# Edits to a minibinder against a nuclear transport factor 2 family protein

The binder covered a mostly nonpolar surface on its target, a nuclear transport factor 2 family protein from Williamsia. The patch consisted of strand residues bordered by proline-containing loops and the C-terminal tail, with acidic side chains along one edge.

Target sequence: MSKTTSTDSPDVIADAMRRNVLEVFNTTDDVARRELVEALYAPDADFYDAEGSVSGHDAIDAKIRTLQLDAPGLTFTVAVEPAVIDDLGRVSWALGPDGGPAVVSGMDVGHVRAGRFTALYTFLDPR

Starting binder, a 65-residue helical minibinder: MFREFLGDEYRAYRRFARENELDGALRRFLDYLDWADREGVDPELVRAAVRLAYRLLKRLARAQR

Predicted complex (target, then binder):
């Protein structure tokens, strides 16, 4: 049995990168956010950020919820549109008030299989 | 002004950013503070933003070491 799997199209990967920033991280309703996490992340997905790593839907959802609670009045936006190489996507984002300067910015890198993240890495912008 | 209101935490943020060569992150945050002051943003929202930015700046500095 071959291990070979098809790489998703660049558009599918880019869409996942955009939806993670714009939908998953901006949806504060617990039920709706959890549904998005299940739709966009594999059940055993790994999530890495500057503050540590977690795995699986429960832990990923909890981590995002905690960030949202710590960021009242701030919204994620796409700063630089996704770029894709093979099964790896990246997107630059900003977190800030509507119509105002960002408080924090950074970049996500994601491995995508079958339209879902198997791993996501977040980086904070140093400059 | 928000900067006076934030006091010690804001000063700690500035010192930490400069000591860790994170001038870009500091400038971006200062632009936010100036904008928030002009727009009359709820001081509690500004405090939350300062706390978040400082927490993340500390993690960024650790990653660079």
């Amino acid at each position: 049995m071959s291990k070979t799997t098809s790489t998703d199209s660049p558009d599918v990967i880019a869409d996942a990168m955009r939806r993670n920033v714009l939908e998953v991280f901006n949806t504060t309703d617990d039920v709706a956010r959890r549904e998005l996490v299940e739709a966009l992340y594999a059940p055993d997905a790994d999530f890495y950020d500057a503050e540590g790593s977690v795995s699986g839907h429960d832990a990923i959802d909890a981590k995002i919820r905690t960030l949202q609670l710590d960021a009242p009045g701030l919204t994620f936006t796409v700063a630089v549109e996704p770029a894709v190489i093979d099964d790896l996507g990246r997107v630059s984002w900003a977190l800030g008030p509507d119509g105002g300067p960002a408080v924090v910015s950074g970049m996500d890198v994601g491995h995508v299989r079958a339209g879902r993240f198997t791993a996501l890495y977040t980086f904070l912008d140093p400059r | 002004m928000f900067r006076e209101f934030l006091g010690d935490e804001y000063r700690a943020y500035r010192r930490f950013a400069r000591e860790n060569e994170l001038d870009g992150a500091l400038r971006r945050f200062l632009d936010y503070l100036d904008w928030a002051d002009r727009e009359g943003v709820d001081p509690e929202l500004v405090r939350a933003a300062v706390r978040l930015a400082y927490r993340l700046l500390k993690r960024l500095a650790r990653a660079q070491r």

The binder faced the target mainly with helices 3 and 4. Computation, not measurement, supplied every structure and every verdict on whether binding improved, declined or held. Each variant was built on and compared with the best design so far, called the parent.

## 1. R28H and L56P

With R28H and L56P, predicted affinity fell sharply. In the parent, R28 on helix 3 lay against target A102 and hydrogen-bonded to target S105 and the R127 backbone, while L56 on helix 4 covered target V104 and L124.

The variant could not be placed reliably on the target. Proline lacks the amide hydrogen a helix needs, so a distorted helix 4 was a plausible cause, although the histidine may have contributed.

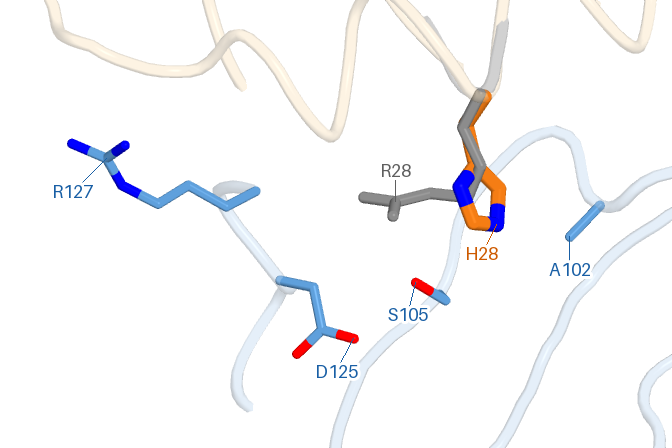
R28H is shown with target A102, S105, D125 and R127, with the old side chain in gray, the new one in orange and target residues in blue. In every panel, a dashed line is a polar contact in that particular model; the discussion ignores those that don't recur across predictions.

## 2. A25T, F29N and L52T

The variant carrying A25T, F29N and L52T ranked far lower than the parent. On helix 3, A25 had grazed target P126 and R127, and F29 had rested on target V103. On helix 4, L52 had met target A71.

No dependable complex emerged. All three edits put polar groups in place of nonpolar ones, and threonine is a poor helix former, so both packing and fold may have suffered.

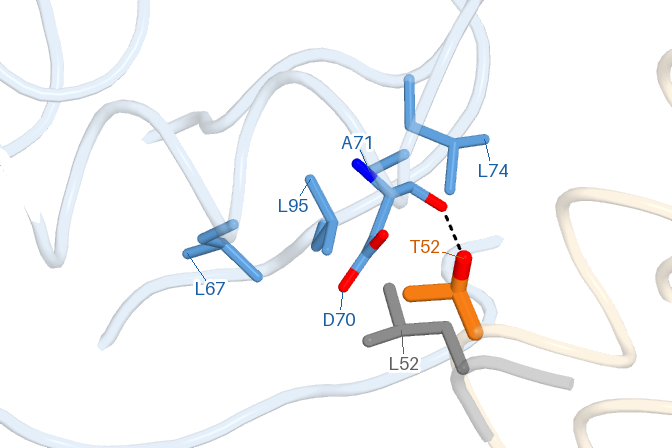
L52T is shown with target L67, D70, A71, L74 and L95.

## 3. L22F

L22F raised predicted affinity. From the loop before helix 3, leucine had contacted target P126, whereas phenylalanine reached both P126 and R127. Aromatic rings often sit well against proline, and the flat ring probably covered the target's tail better. L22F was carried forward.

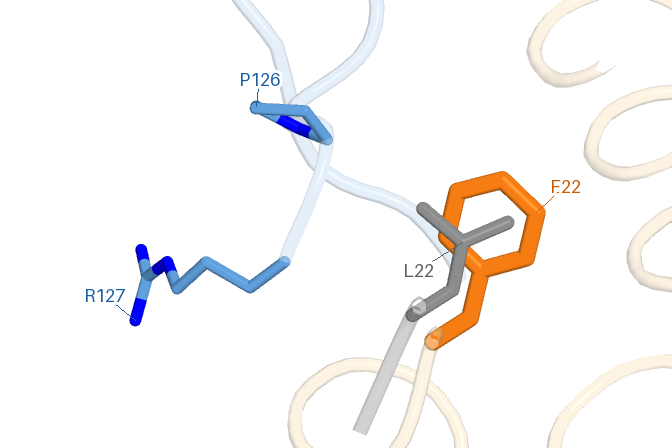
L22F appears beside target P126 and R127.

## 4. R28Q and W35L

Together, R28Q and W35L made the modelled interaction much weaker. In this parent, R28 only brushed target A102 and R127, but W35, farther along helix 3, spread across target P97, G99, G100 and P101.

The variant had no trustworthy binding mode. A loop of glycines and prolines exposes backbone and rings that suit a broad indole, so the smaller leucine was the likelier culprit, though it was not tested alone.

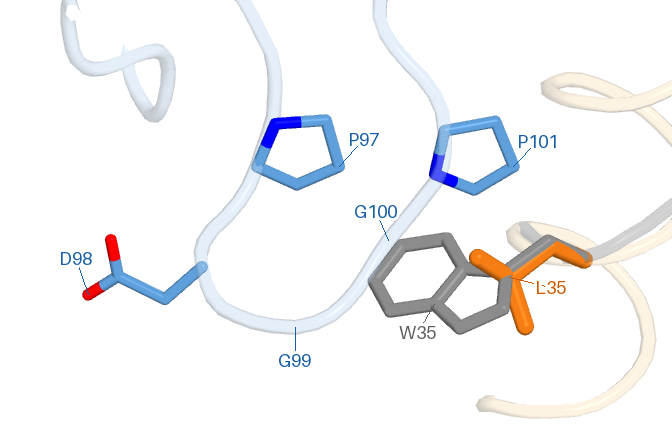
W35L is laid onto the parent's pose, with target P97, D98, G99, G100 and P101.

## 5. Y32K and W35F

The pair Y32K and W35F scored far below the parent. Y32, a helical turn from W35, had spanned target P97 and V103, so both aromatics had engaged the same region.

How the variant would sit was left uncertain. Lysine brought a charge to nonpolar surface, and phenylalanine lacked the reach and ring NH of tryptophan. Either edit could have loosened the hold on this loop.

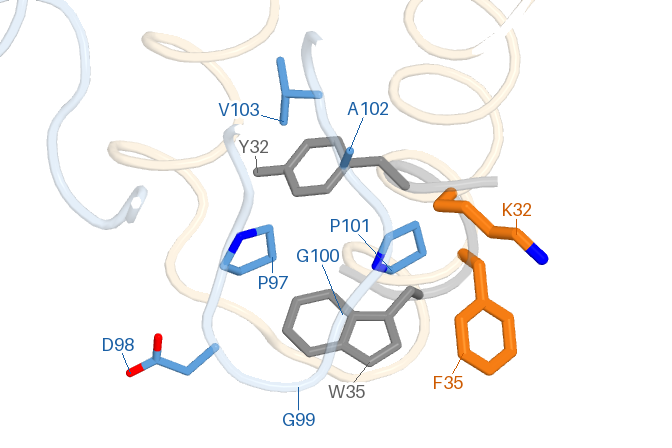
W35F and Y32K are superimposed on the parent's pose, with target residues P97 through V103.

## 6. F22V and R59E

Predicted affinity fell with F22V and R59E. Valine hardly reached target P126, where phenylalanine had covered P126 and R127. On helix 4, R59 had lain against target A50 and E51 and formed a salt bridge with the latter. The new glutamate still touched target E51, bringing like charges together.

Binder R28 gained a salt bridge to target D125, evidently too little to compensate. Thinner packing and charge repulsion were both reasonable explanations.

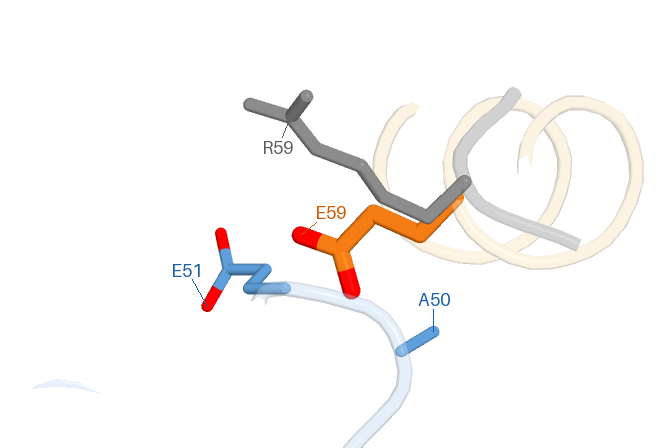
R59E is drawn with target A50 and E51.

## 7. F22R and R55V

Combining F22R with R55V produced a far lower ranking. F22 had covered the target's tail, and R55 on helix 4 had formed salt bridges with target E51 and D70.

There was no reliable model of the new contacts. A flexible, charged arginine may have been a poor substitute for the ring, and beta-branched valine may have strained the helix. The result did not establish that the salt bridges themselves mattered.

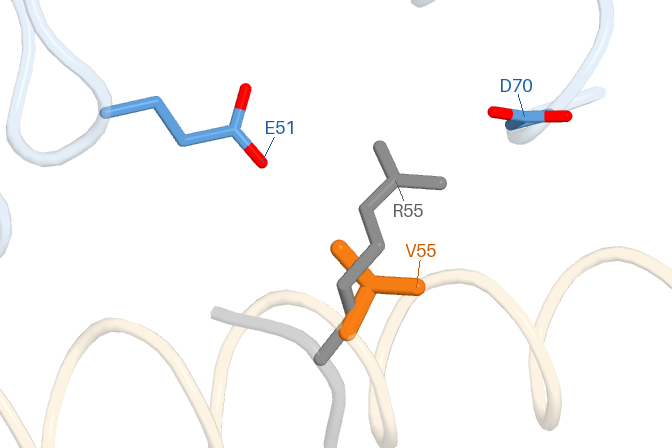
R55V is shown near target E51 and D70.

## 8. R28Q and R59A

With R28Q and R59A, the modelled interaction got stronger. R28 had made only glancing contact with target A102 and R127, but glutamine settled against A102 and hydrogen-bonded to target S105. Alanine at 59 gave up the salt bridge yet stayed in contact with target A50 and E51.

The shorter, neutral amide may have fitted the strand better, though the gain could not be assigned to either edit. Because R28Q was also in variant 4, W35L now looked more clearly responsible for that loss. R28Q and R59A joined L22F in the parent.

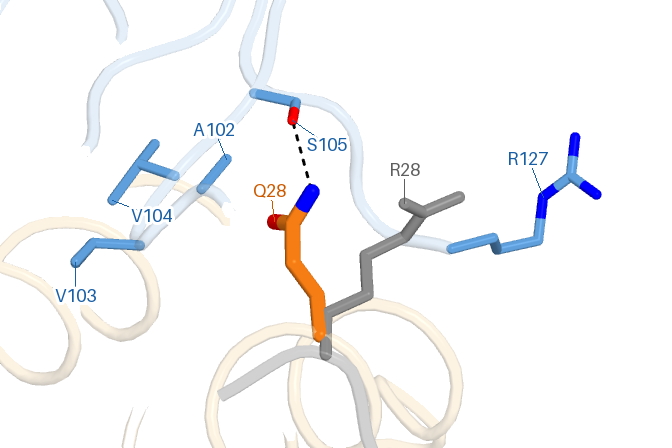
R28Q appears with target A102, V103, V104, S105 and R127.

## 9. A25L, Y32R and R55G

A25L, Y32R and R55G sent predicted affinity steeply down. A25 had sat just within reach of target D125, P126 and R127, Y32 had covered target P97 and V103, and R55 had paired with the acidic edge.

No convincing complex was obtained. Leucine might have crowded the tail, and glycine might have destabilized helix 4. As in variant 5, a positive charge at 32 accompanied a large loss, again alongside other edits.

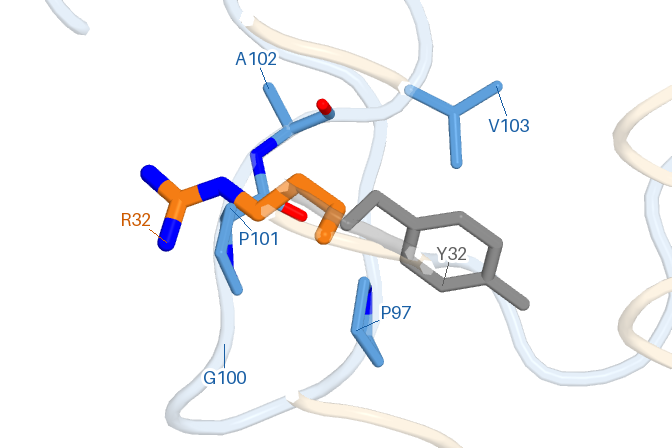
Y32R is laid onto the parent's pose, with target P97, G100, P101, A102 and V103.

## 10. A48S

A48S left predicted affinity essentially unchanged. Alanine and serine both touched target P72 from helix 4, suggesting that this contact could accommodate a hydroxyl on a small side chain. The parent kept alanine.

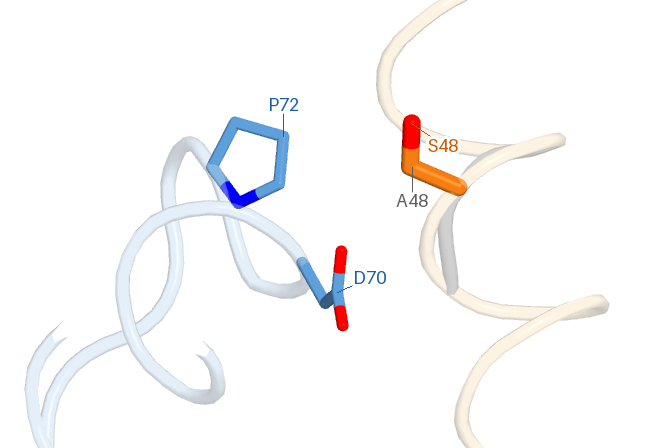
A48S is drawn beside target D70 and P72.

## 11. Q28F

The Q28F variant scored below the parent. Phenylalanine lay across target A102, V103 and V104, but glutamine's hydrogen bond to target S105 disappeared. The wider nonpolar contact apparently did not repay the loss of a polar partner for the strand, and glutamine stayed.

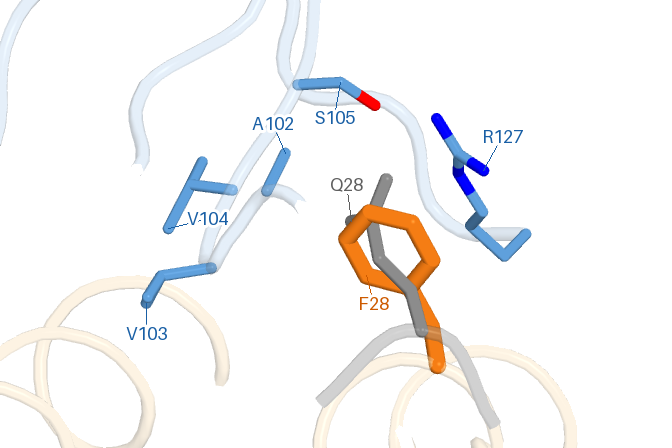
Q28F is shown with target A102, V103, V104, S105 and R127.

## 12. R55N

With R55N, the design ranked about level with the parent. Asparagine made no lasting target contact, so the salt bridges to target E51 and D70 were gone. Binder D31 also lost contact with target P101, as did binder A59 with target E51.

The contacts alone did not explain this tolerance. Exposed salt bridges often contribute little because water solvates the separate charges well, which may have applied here. R55 was retained.

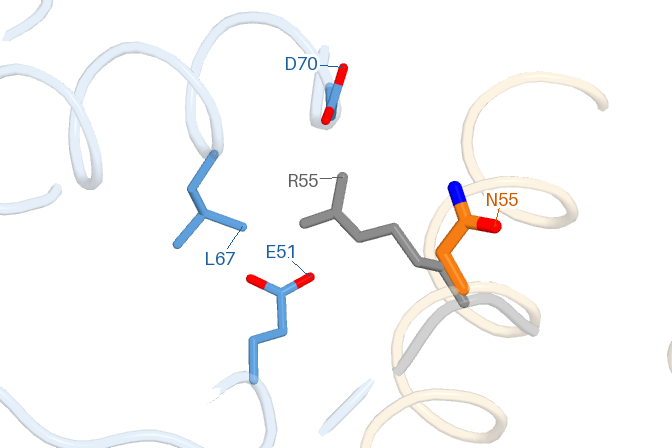
R55N appears with target E51, L67 and D70.

## 13. M1S, F16L and L57F

Predicted affinity rose with M1S, F16L and L57F. Neither position 1 at the N-terminus nor position 16 on helix 2 had a persistent target contact before or after. L57 on helix 4 had none either, but phenylalanine there reached target V104, L124, D125 and P126. Binder G24 also gained a hydrogen bond between its backbone and that of target P126.

The ring probably filled unused space between the strands and the tail, although indirect effects of the other edits could not be excluded. All three were carried forward.

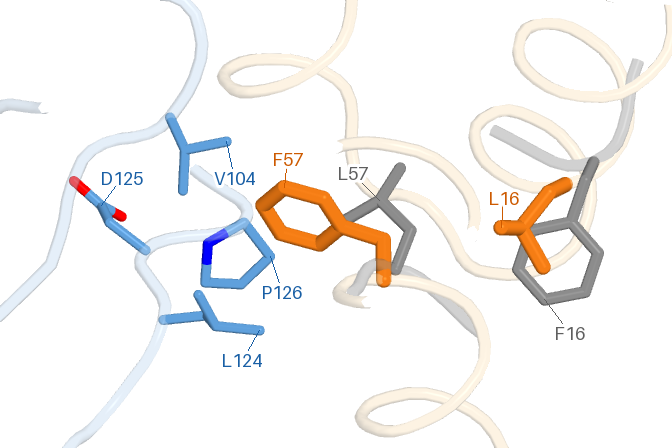
L57F and F16L are shown with target V104, L124, D125 and P126.

## 14. K58E

K58E made no appreciable difference to the modelled interaction. Neither lysine nor glutamate engaged the target from this helix 4 position. Adjacent residues point about 100 degrees apart around a helix, which probably let a charge reversal sit harmlessly next to F57. The edit was not kept.

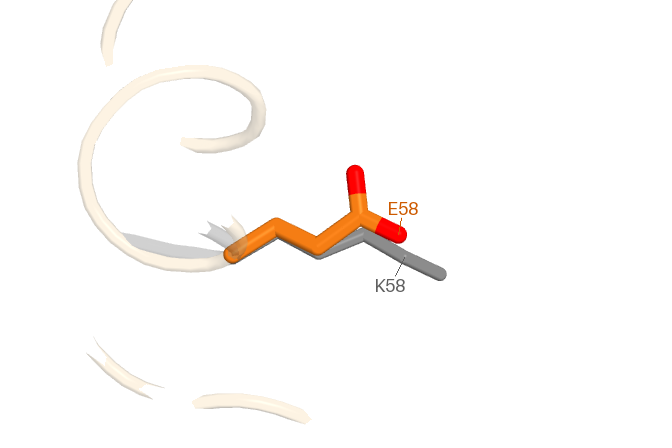
K58E is shown with no target residue near enough to draw.

## 15. D31I

After D31I, the design ranked far lower. Aspartate on helix 3 had leaned on target P101, and the isoleucine variant could not be positioned with confidence.

That modest contact did not explain so large a drop, particularly as variant 12 had lost it at no evident cost. A branched, nonpolar side chain may have crowded the target loop or disturbed binder W35 one turn away.

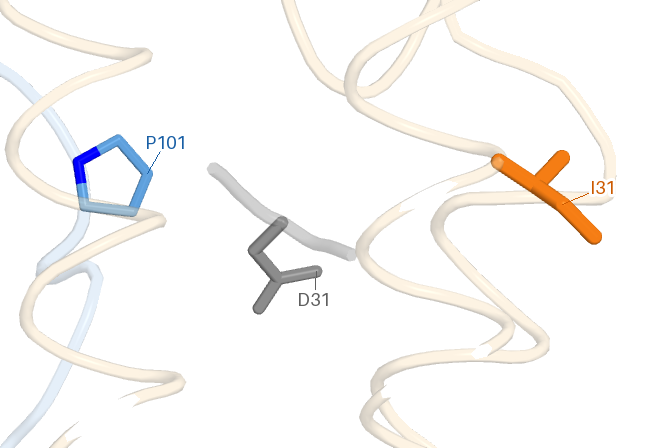
D31I is superimposed on the parent's pose beside target P101.

## 16. F22W

F22W weakened the modelled interaction. Both rings contacted target P126, but with tryptophan the backbone hydrogen bond between binder G24 and that proline was lost. The bulkier indole probably nudged the binder's loop out of position, so phenylalanine remained.

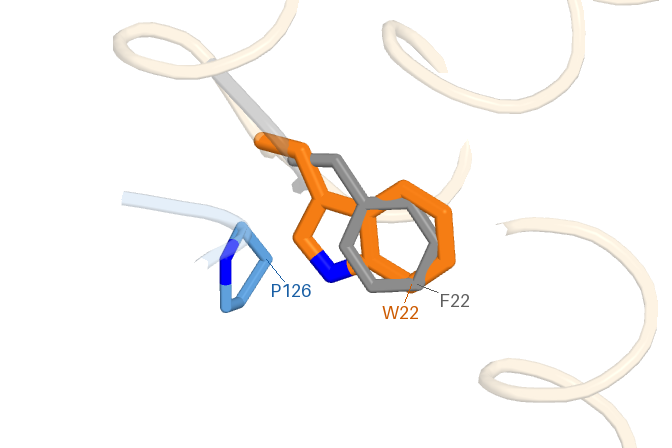
F22W is drawn against target P126.

## 17. L45F

The L45F variant scored far below the parent. Leucine on helix 4 had rested against target P72, and no credible arrangement was found with phenylalanine. Since both residues are nonpolar, shape was the likely problem: a rigid ring may not have fitted between the neighbouring target loops.

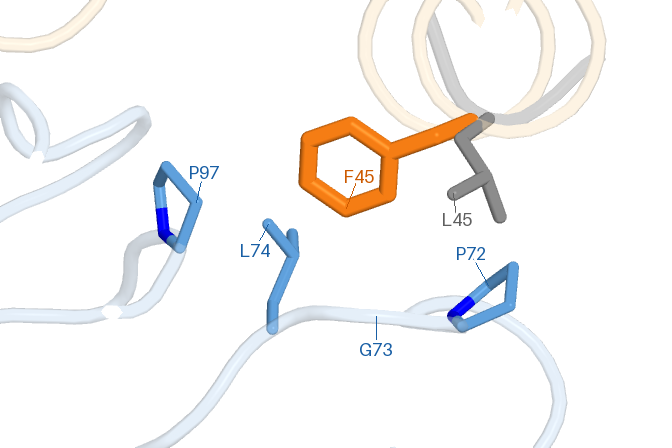
L45F is laid onto the parent's pose, with target P72, G73, L74 and P97.

## 18. Q28F, W35S and A53Y

With Q28F, W35S and A53Y, predicted affinity fell a long way. Q28 had contacted target A102 and V104 and hydrogen-bonded to the side chain and backbone of target S105. W35 had covered the target loop from P97 to P101, with a hydrogen bond to its G99 backbone. A53 on helix 4 had skimmed target V103 and V104.

The new contacts could not be modelled reliably. Q28F had already been unfavourable alone; beyond that, serine probably left the loop uncovered, and tyrosine may have been too large for alanine's space.

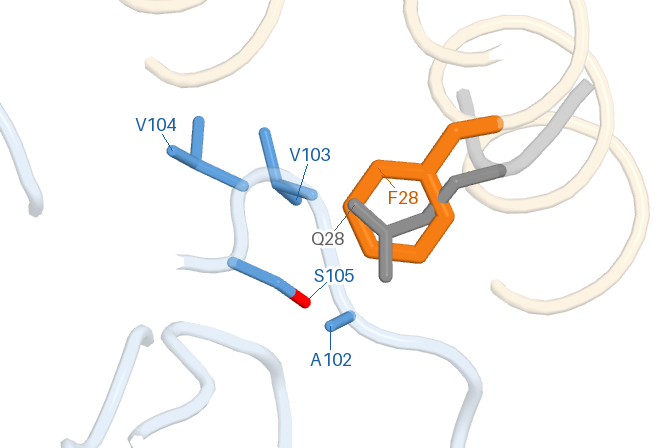
Q28F is placed on the parent's pose, with target A102, V103, V104 and S105.

## The best design and what the target wants

Variant 13 was the best overall, carrying M1S, F16L, L22F, R28Q, L57F and R59A. It ranked far higher than the start, and its interface was predicted with confidence.

Final sequence: SFREFLGDEYRAYRRLARENEFDGALRQFLDYLDWADREGVDPELVRAAVRLAYRLFKALARAQR

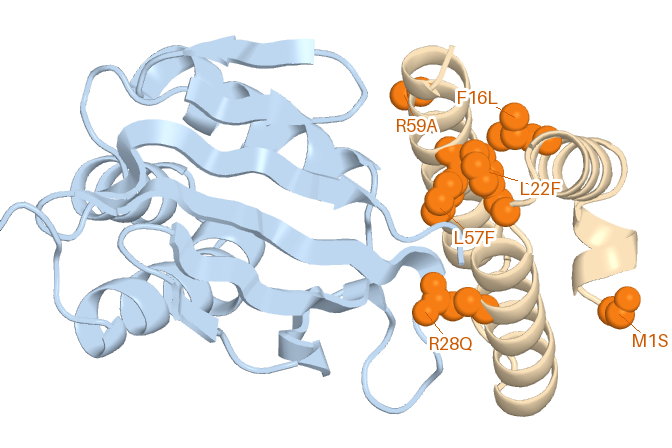
The whole final complex is shown with the target in pale blue, the binder in pale orange and side chains that differ from the start as orange spheres.

The predictions favoured a binder that enclosed target P126, with phenylalanine at 22 and 57, leucine at 60, and the backbone of residues 23 to 25 close enough to hydrogen-bond. At 22, tryptophan and leucine both ranked below phenylalanine. Opposite target S105, they favoured a hydrogen-bonding glutamine at 28 over a nonpolar ring.

The best design also kept W35 and Y32 on the target's glycine- and proline-rich loop, and nonpolar F29, L52 and L56 on the adjoining surface, although the evidence for these came only from combined edits. Charge pairing with target E51 and D70 appeared dispensable, and serine at 48 and glutamate at 58 were tolerated.

The clearest things to avoid were isoleucine at 31 and phenylalanine in place of leucine at 45. With less certainty, the predictions also argued against a smaller residue at 35, a positive charge at 32, an acid at 59 facing target E51, and helix-breaking residues in helix 4.